Client: How does a nanobody grip a surface where greasy side chains sit among charges and exposed loop backbone? My target is phosphodiesterase I from Pseudomonadota, possibly a single domain of it.

Target: MPRLRRKLGGPPIKRAAPREMQRLDLQLPKTDPALSVEFYVQAHLAEDSAPVHYVENSLVNSLFGLLCWPAIFAPLPGAFFHPFQRGPVDLLSEDFHDRRADLFQACLAELDDGRYRQTIRERYAAKWGLQSPFVFWSVLSEELLEQALDCLPAEHLKHWFNRLLLDIKANRAGMPDLIQFWPQQKTYRMIEVKGPGDRLQDNQLRWLEFCHEHQMPIAVCYVQWAEQDA

Starting nanobody: EVQLVESGGGVVQPGGSLRLSCAASGFPFRVQIMAWYRQAAGIERELIASIINYGATSYVDSVKGRFTISRDNSENTMYLQMNSLRAEDTGLYYCARILGSTDEPDYWGQGTLVTVSS

Structure prediction before any mutation:
Amino acid sequence: MPRLRRKLGGPPIKRAAPREMQRLDLQLPKTDPALSVEFYVQAHLAEDSAPVHYVENSLVNSLFGLLCWPAIFAPLPGAFFHPFQRGPVDLLSEDFHDRRADLFQACLAELDDGRYRQTIRERYAAKWGLQSPFVFWSVLSEELLEQALDCLPAEHLKHWFNRLLLDIKANRAGMPDLIQFWPQQKTYRMIEVKGPGDRLQDNQLRWLEFCHEHQMPIAVCYVQWAEQDA
Amino acid sequence: EVQLVESGGGVVQPGGSLRLSCAASGFPFRVQIMAWYRQAAGIERELIASIINYGATSYVDSVKGRFTISRDNSENTMYLQMNSLRAEDTGLYYCARILGSTDEPDYWGQGTLVTVSS
Repeated sequence: MPRLRRKLGGPPIKRAAPREMQRLDLQLPKTDPALSVEFYVQAHLAEDSAPVHYVENSLVNSLFGLLCWPAIFAPLPGAFFHPFQRGPVDLLSEDFHDRRADLFQACLAELDDGRYRQTIRERYAAKWGLQSPFVFWSVLSEELLEQALDCLPAEHLKHWFNRLLLDIKANRAGMPDLIQFWPQQKTYRMIEVKGPGDRLQDNQLRWLEFCHEHQMPIAVCYVQWAEQDA
Repeated sequence: EVQLVESGGGVVQPGGSLRLSCAASGFPFRVQIMAWYRQAAGIERELIASIINYGATSYVDSVKGRFTISRDNSENTMYLQMNSLRAEDTGLYYCARILGSTDEPDYWGQGTLVTVSS
């Protein structure tokens, strides 16, 4: 598909927006060589009314891990051998989902009636710090969690989690670096950041196509370093 | 060589306060996720607080409102301000560097002992 360019603006409007990928082009001063390009973009785009979080794969995986905790940690035969396992040993097998299909269906059903928000909040508190193959406790602050539950539509979460369940090994990576929320409008935008000379990888392209298919707001931000002042 | 050195532990009465420090060297501290772990006798280390490079913080419920994690990127130092200390806060407190890609600690300090006794 040809890529369409659009100007920077406010939050994407999902119901009225065309199936277009936003492109952002930024020139930024490189003031600290130890900082990655993603942190520069985060700092540039963040506003009090529109916070930006550097999440990579952590947000989508963490929400999945919290909602589906009972299915992931179900004590199926051969899944757990000792108390120090981070997760079930069959996590990356092709039948992982099939062996737990009813359990996953029960977890995901909470997205249909809104129960997932309270379930995720309670599980965040009750399970905080316990090892999980999906939950990134060090990134998932309470602020990020509440903004995500407020701004991410249940329908988008359902698509994300079903995509993960289709192929955990292939689909738990390639997600955009940044997420921006507009809490007042209850909307969001994912932002994939590309520094000078970087290109989109195959798993990132698959994520972008997935977002296009489901009208999820996403942008690709290309950065060039501005000439530095003397 | 990565080094993490904790300090500030000691003996304190219930309701008292302590401030722990973690001095970091050998890596670009300002871009790293840092965390405090606590280990009571006979149990595994537990994650109690974390802070990402731009300052967002997370806490386990049992310390929330009493402990404050912070960082000074110019001094390569992380802190834990502990207020309203309780007997169950007794333990070894470890500073850790966390890999954001795995949410796992890859380097630890030696630990500093905190004893809360009545």

Consultant: Each patch needs a partner that repays the cost of displacing water. The structures and outcomes here are all predicted, not measured. Numbering runs sequentially along each chain, without an antibody scheme.

Client: What happens to binding if we go with Gly100Glu in the binder's CDR3?

Consultant: Predicted binding is roughly unchanged. Glycine only grazes target Phe136, while glutamate lands near the target's like-charged Glu56. Repulsion may cancel any benefit of adding a side chain. The starting design remains the baseline.

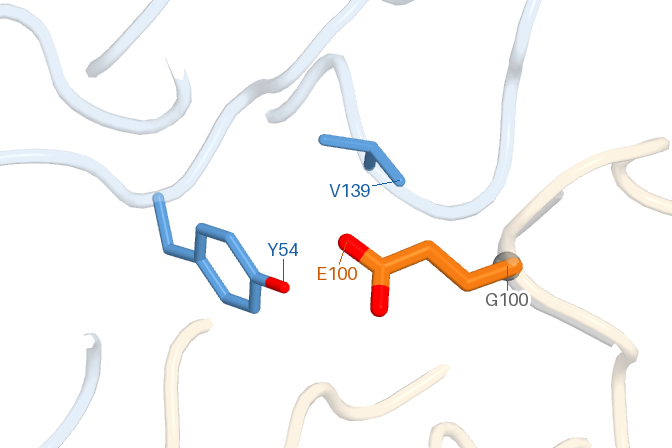
Gly100Glu near target Tyr54 and Val139, with the old residue gray, the new one orange and the target's residues blue. Throughout, dashed lines are the polar contacts of just the one model drawn; the text counts only contacts that most of the models share.

Client: Do Tyr54Leu in CDR2 and Gly100Val together weaken or strengthen the grip?

Consultant: They are predicted to strengthen it greatly. Val100 nestles against target Tyr54, Val55, Glu56 and Val139. The binder's own Tyr54 rests on target Gln42, whereas leucine merely brushes Gln42 and Val52. Elsewhere, binder Pro28, Val31 and Ile33 gain packing, Arg30 and Glu104 lose some, and Asp103 loses a hydrogen bond. This trial cannot divide the credit, and both substitutions enter the baseline.

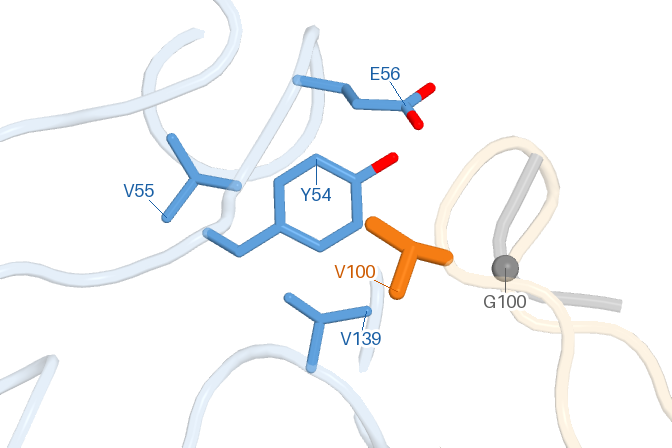
Gly100Val with target Tyr54, Val55, Glu56 and Val139.

Client: Explain what Asn53Ser in CDR2 does to binding.

Consultant: It impairs modelled binding. Asparagine lightly touches target Phe39 and Gln42, while serine holds no consistent contact, perhaps because it is too short. Asn53 stays.

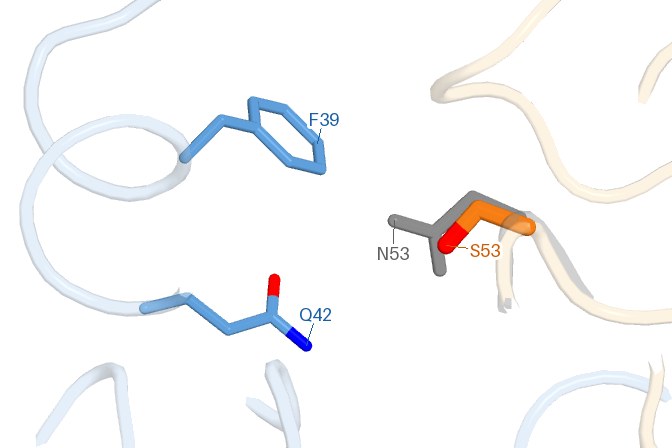
Asn53Ser with target Phe39 and Gln42.

Client: Predict the consequence of Ile98Leu in CDR3 for target engagement.

Consultant: Probably much weaker engagement. Isoleucine sits against target Ser138, which leucine hardly reaches. Binder Asp103 also gains a hydrogen bond to Ser138 but loses one to the backbone of target Val139. Moving the side chain's branch may unsettle CDR3, and we keep Ile98.

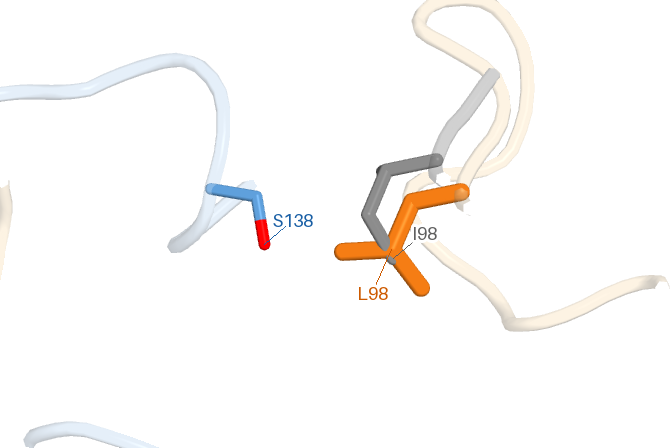
Ile98Leu beside target Ser138.

Client: What happens if we go with Ile52Asp in CDR2?

Consultant: Predicted binding improves. Isoleucine skims target Ser138, Val139 and Ser141, and aspartate skims only Ser141, so the contacts don't explain the gain. Asp52 joins the baseline.

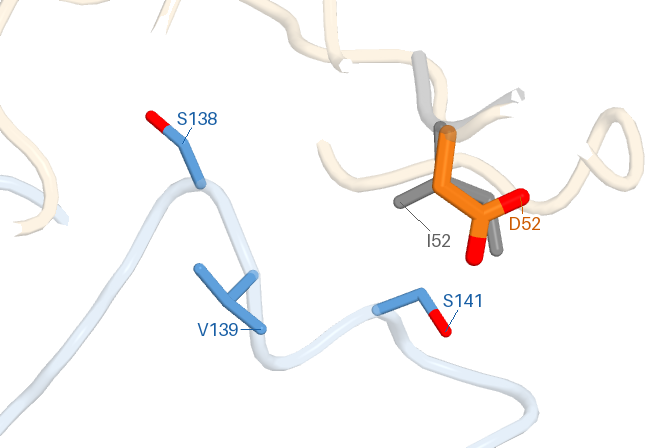
Ile52Asp with target Ser138, Val139 and Ser141.

Client: Does Val100Gly weaken or strengthen the grip?

Consultant: It weakens the computed grip sharply. Valine's packing against target Tyr54, Val55, Glu56 and Val139 gives way to glancing contact with Phe136 and Val139. Binder Pro28 loses target Leu35, and Asp103 makes the same hydrogen-bond trade as with Ile98Leu. This trial isolates Val100 as a major contributor, and it stays.

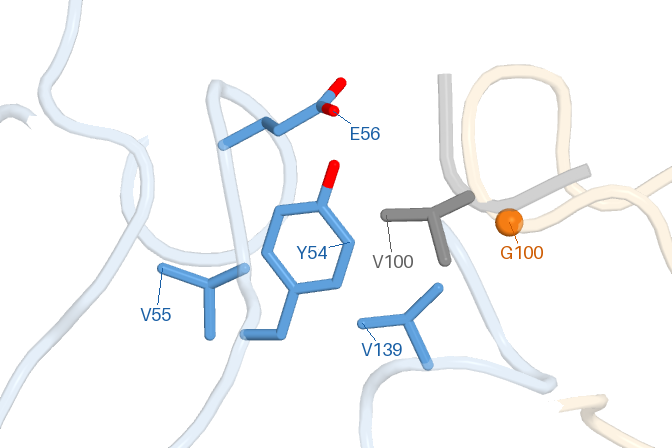
Val100Gly with target Tyr54, Val55, Glu56 and Val139.

Client: Explain what Val100Met does to binding.

Consultant: It impairs predicted binding. Methionine keeps target Tyr54 and Glu56 but gives up Val55 and Val139, and binder Asp103 again trades its Val139 bond for one to Ser138. A long, flexible chain seems to fit less snugly than valine, which we retain.

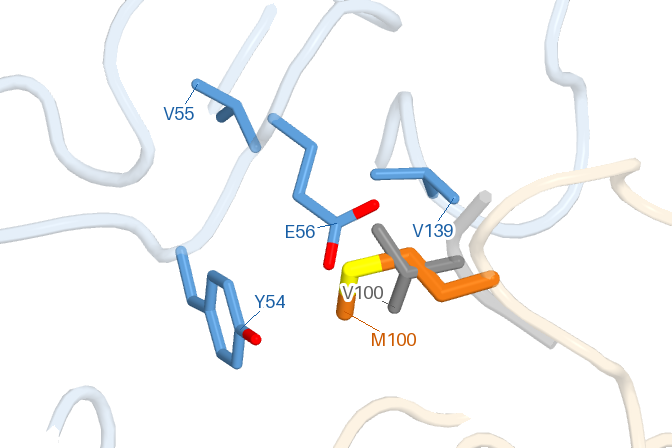
Val100Met with target Tyr54, Val55, Glu56 and Val139.

Client: Predict the consequence of Asn53Tyr for engagement.

Consultant: Weaker engagement is expected. In the current baseline, Asn53 hydrogen-bonds to target Gln42. Tyrosine instead lies against target Phe39 and Tyr54 and bonds to the latter's backbone. Binder Ser58 gains a hydrogen bond to target Tyr124, but binder Thr57 loses its backbone bond to target Glu142. The ring may displace CDR2, so extra contacts need not help. Asn53 remains.

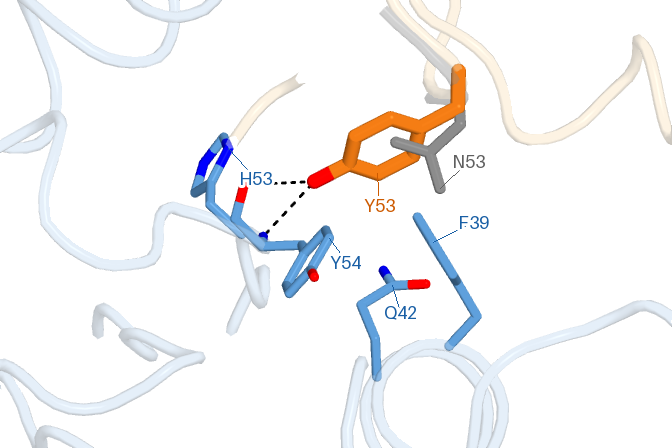
Asn53Tyr with target Phe39, Gln42, His53 and Tyr54.

Client: What happens with Thr57Asn in CDR2?

Consultant: Nothing much; modelled binding is about the same. Either residue hydrogen-bonds to target Glu142 backbone to backbone, which may explain the tolerance. Binder Ala56 gains contact with target Glu143 without evident benefit, and the baseline keeps Thr57.

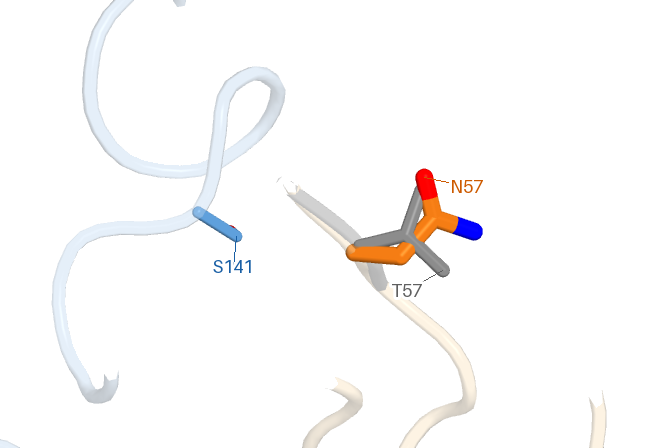
Thr57Asn near target Ser141.

Client: Can you advise whether Val100Gln weakens or strengthens the grip?

Consultant: It is predicted to weaken it greatly. Glutamine still meets target Tyr54 and Val139 and adds a hydrogen bond to the Tyr54 backbone, but loses Val55 and Glu56. That bond probably cannot repay the lost packing and the cost of stripping water from an amide. Valine stays.

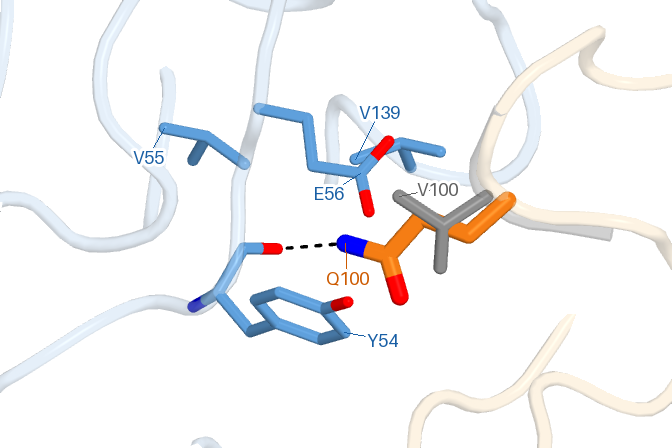
Val100Gln with target Tyr54, Val55, Glu56 and Val139.

Client: Explain what Ser58Arg in CDR2 does to binding.

Consultant: It severely impairs computed binding. Serine rests on target Trp128. Arginine keeps that contact and adds packing and a hydrogen bond with target Tyr124. However, binder Ser50 comes off target Ser138, and binder Asn53 and Thr57 lose their bonds to Gln42 and Glu142. The added bulk plausibly levers CDR2 out of place. We keep serine.

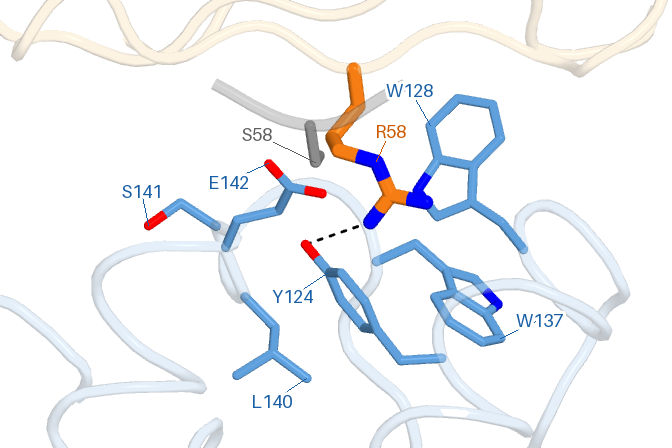
Ser58Arg with target Tyr124, Trp128, Trp137, Leu140, Ser141 and Glu142.

Client: Predict the consequence of Asp103Leu with Glu104Gln, both in CDR3.

Consultant: Probably far weaker engagement, with no reliable placement of the binder predicted. In the baseline, Asp103 lies against target Phe136, Trp137 and Ser138 and hydrogen-bonds to the backbone of Trp137, Ser138 and Val139. Glu104 forms a salt bridge with target Arg86. Both charges go at once, so neither substitution can take the blame alone. Neither is kept.

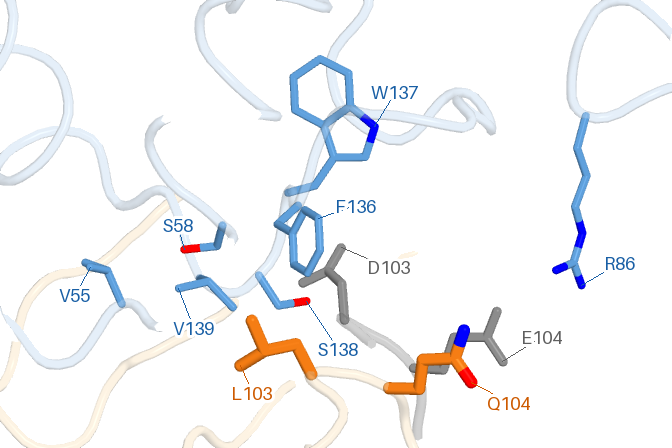
Asp103Leu and Glu104Gln laid onto the baseline's pose, with target residues including Arg86, Phe136, Trp137, Ser138 and Val139.

Client: What happens if we go with Val31Ile in CDR1?

Consultant: Expected binding is roughly unchanged. Both side chains lean on target Leu35 and Phe39, so the extra carbon appears tolerated but unrewarded. Val31 stays.

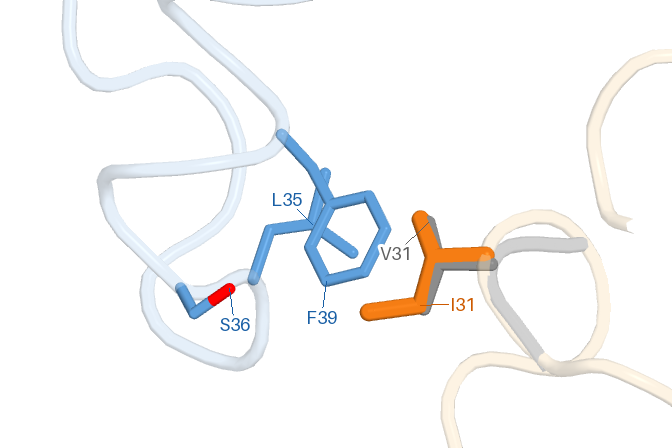
Val31Ile with target Leu35, Ser36 and Phe39.

Client: Does Asp103Phe weaken or strengthen the grip?

Consultant: It weakens the predicted grip drastically. No dependable binding arrangement emerges, so there are no new contacts to interpret. Glu104 is untouched, showing that replacing Asp103 alone can be enough. Its carboxylate probably accepts hydrogen bonds from the target loop's backbone amides, something neither phenylalanine nor leucine can do with its side chain. Asp103 stays.

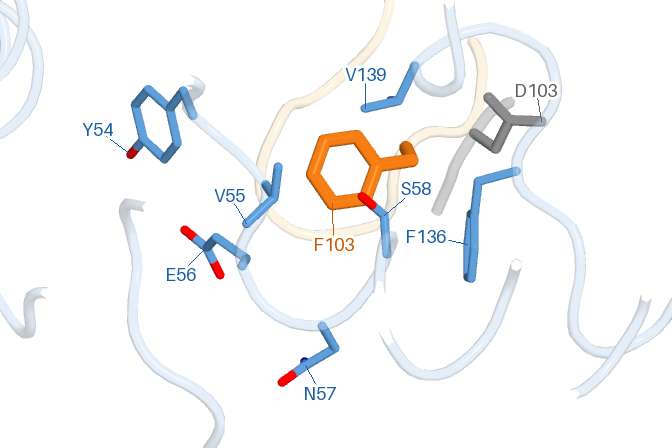
Asp103Phe with target residues including Tyr54, Val55, Glu56, Phe136 and Val139.

Client: Which design ranks best overall?

Consultant: The one carrying Ile52Asp, Tyr54Leu and Gly100Val, which is predicted to bind far better than the start, with a confidently modelled interface.

Its sequence: EVQLVESGGGVVQPGGSLRLSCAASGFPFRVQIMAWYRQAAGIERELIASIDNLGATSYVDSVKGRFTISRDNSENTMYLQMNSLRAEDTGLYYCARILVSTDEPDYWGQGTLVTVSS

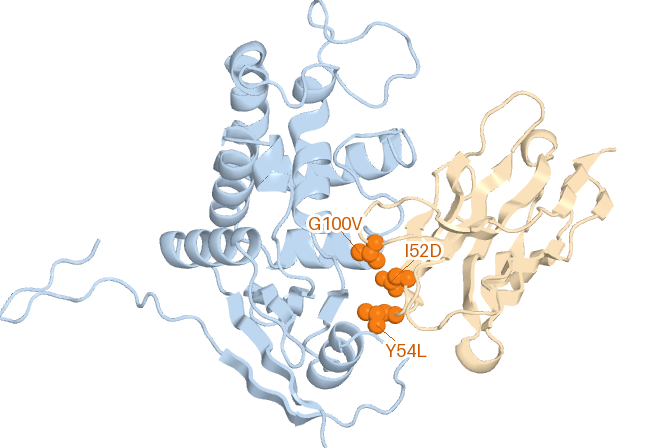
The whole complex, with the target pale blue, the binder pale orange and the side chains from Ile52Asp, Tyr54Leu and Gly100Val as orange spheres.

Client: What does this target want from a binder?

Consultant: In CDR3, the predictions favor aspartate at 103 against the target's Trp137 to Val139 backbone, compact, nonpolar valine at 100, and isoleucine at 98. In CDR2, they favor asparagine at 53, small serine at 58, and aspartate over isoleucine at 52. Leu54 is never tested alone, and positions 31 and 57 tolerate the similar residues tried.

Binder Arg30, Lys64 and Glu104 pair with target Asp32, Glu142 and Arg86 respectively, though their individual worth is unknown. The predictions argue against hydrophobic residues at 103, glycine or long side chains at 100, leucine at 98, serine at 53, and bulk at 53 or 58 that gains contacts at the expense of existing hydrogen bonds.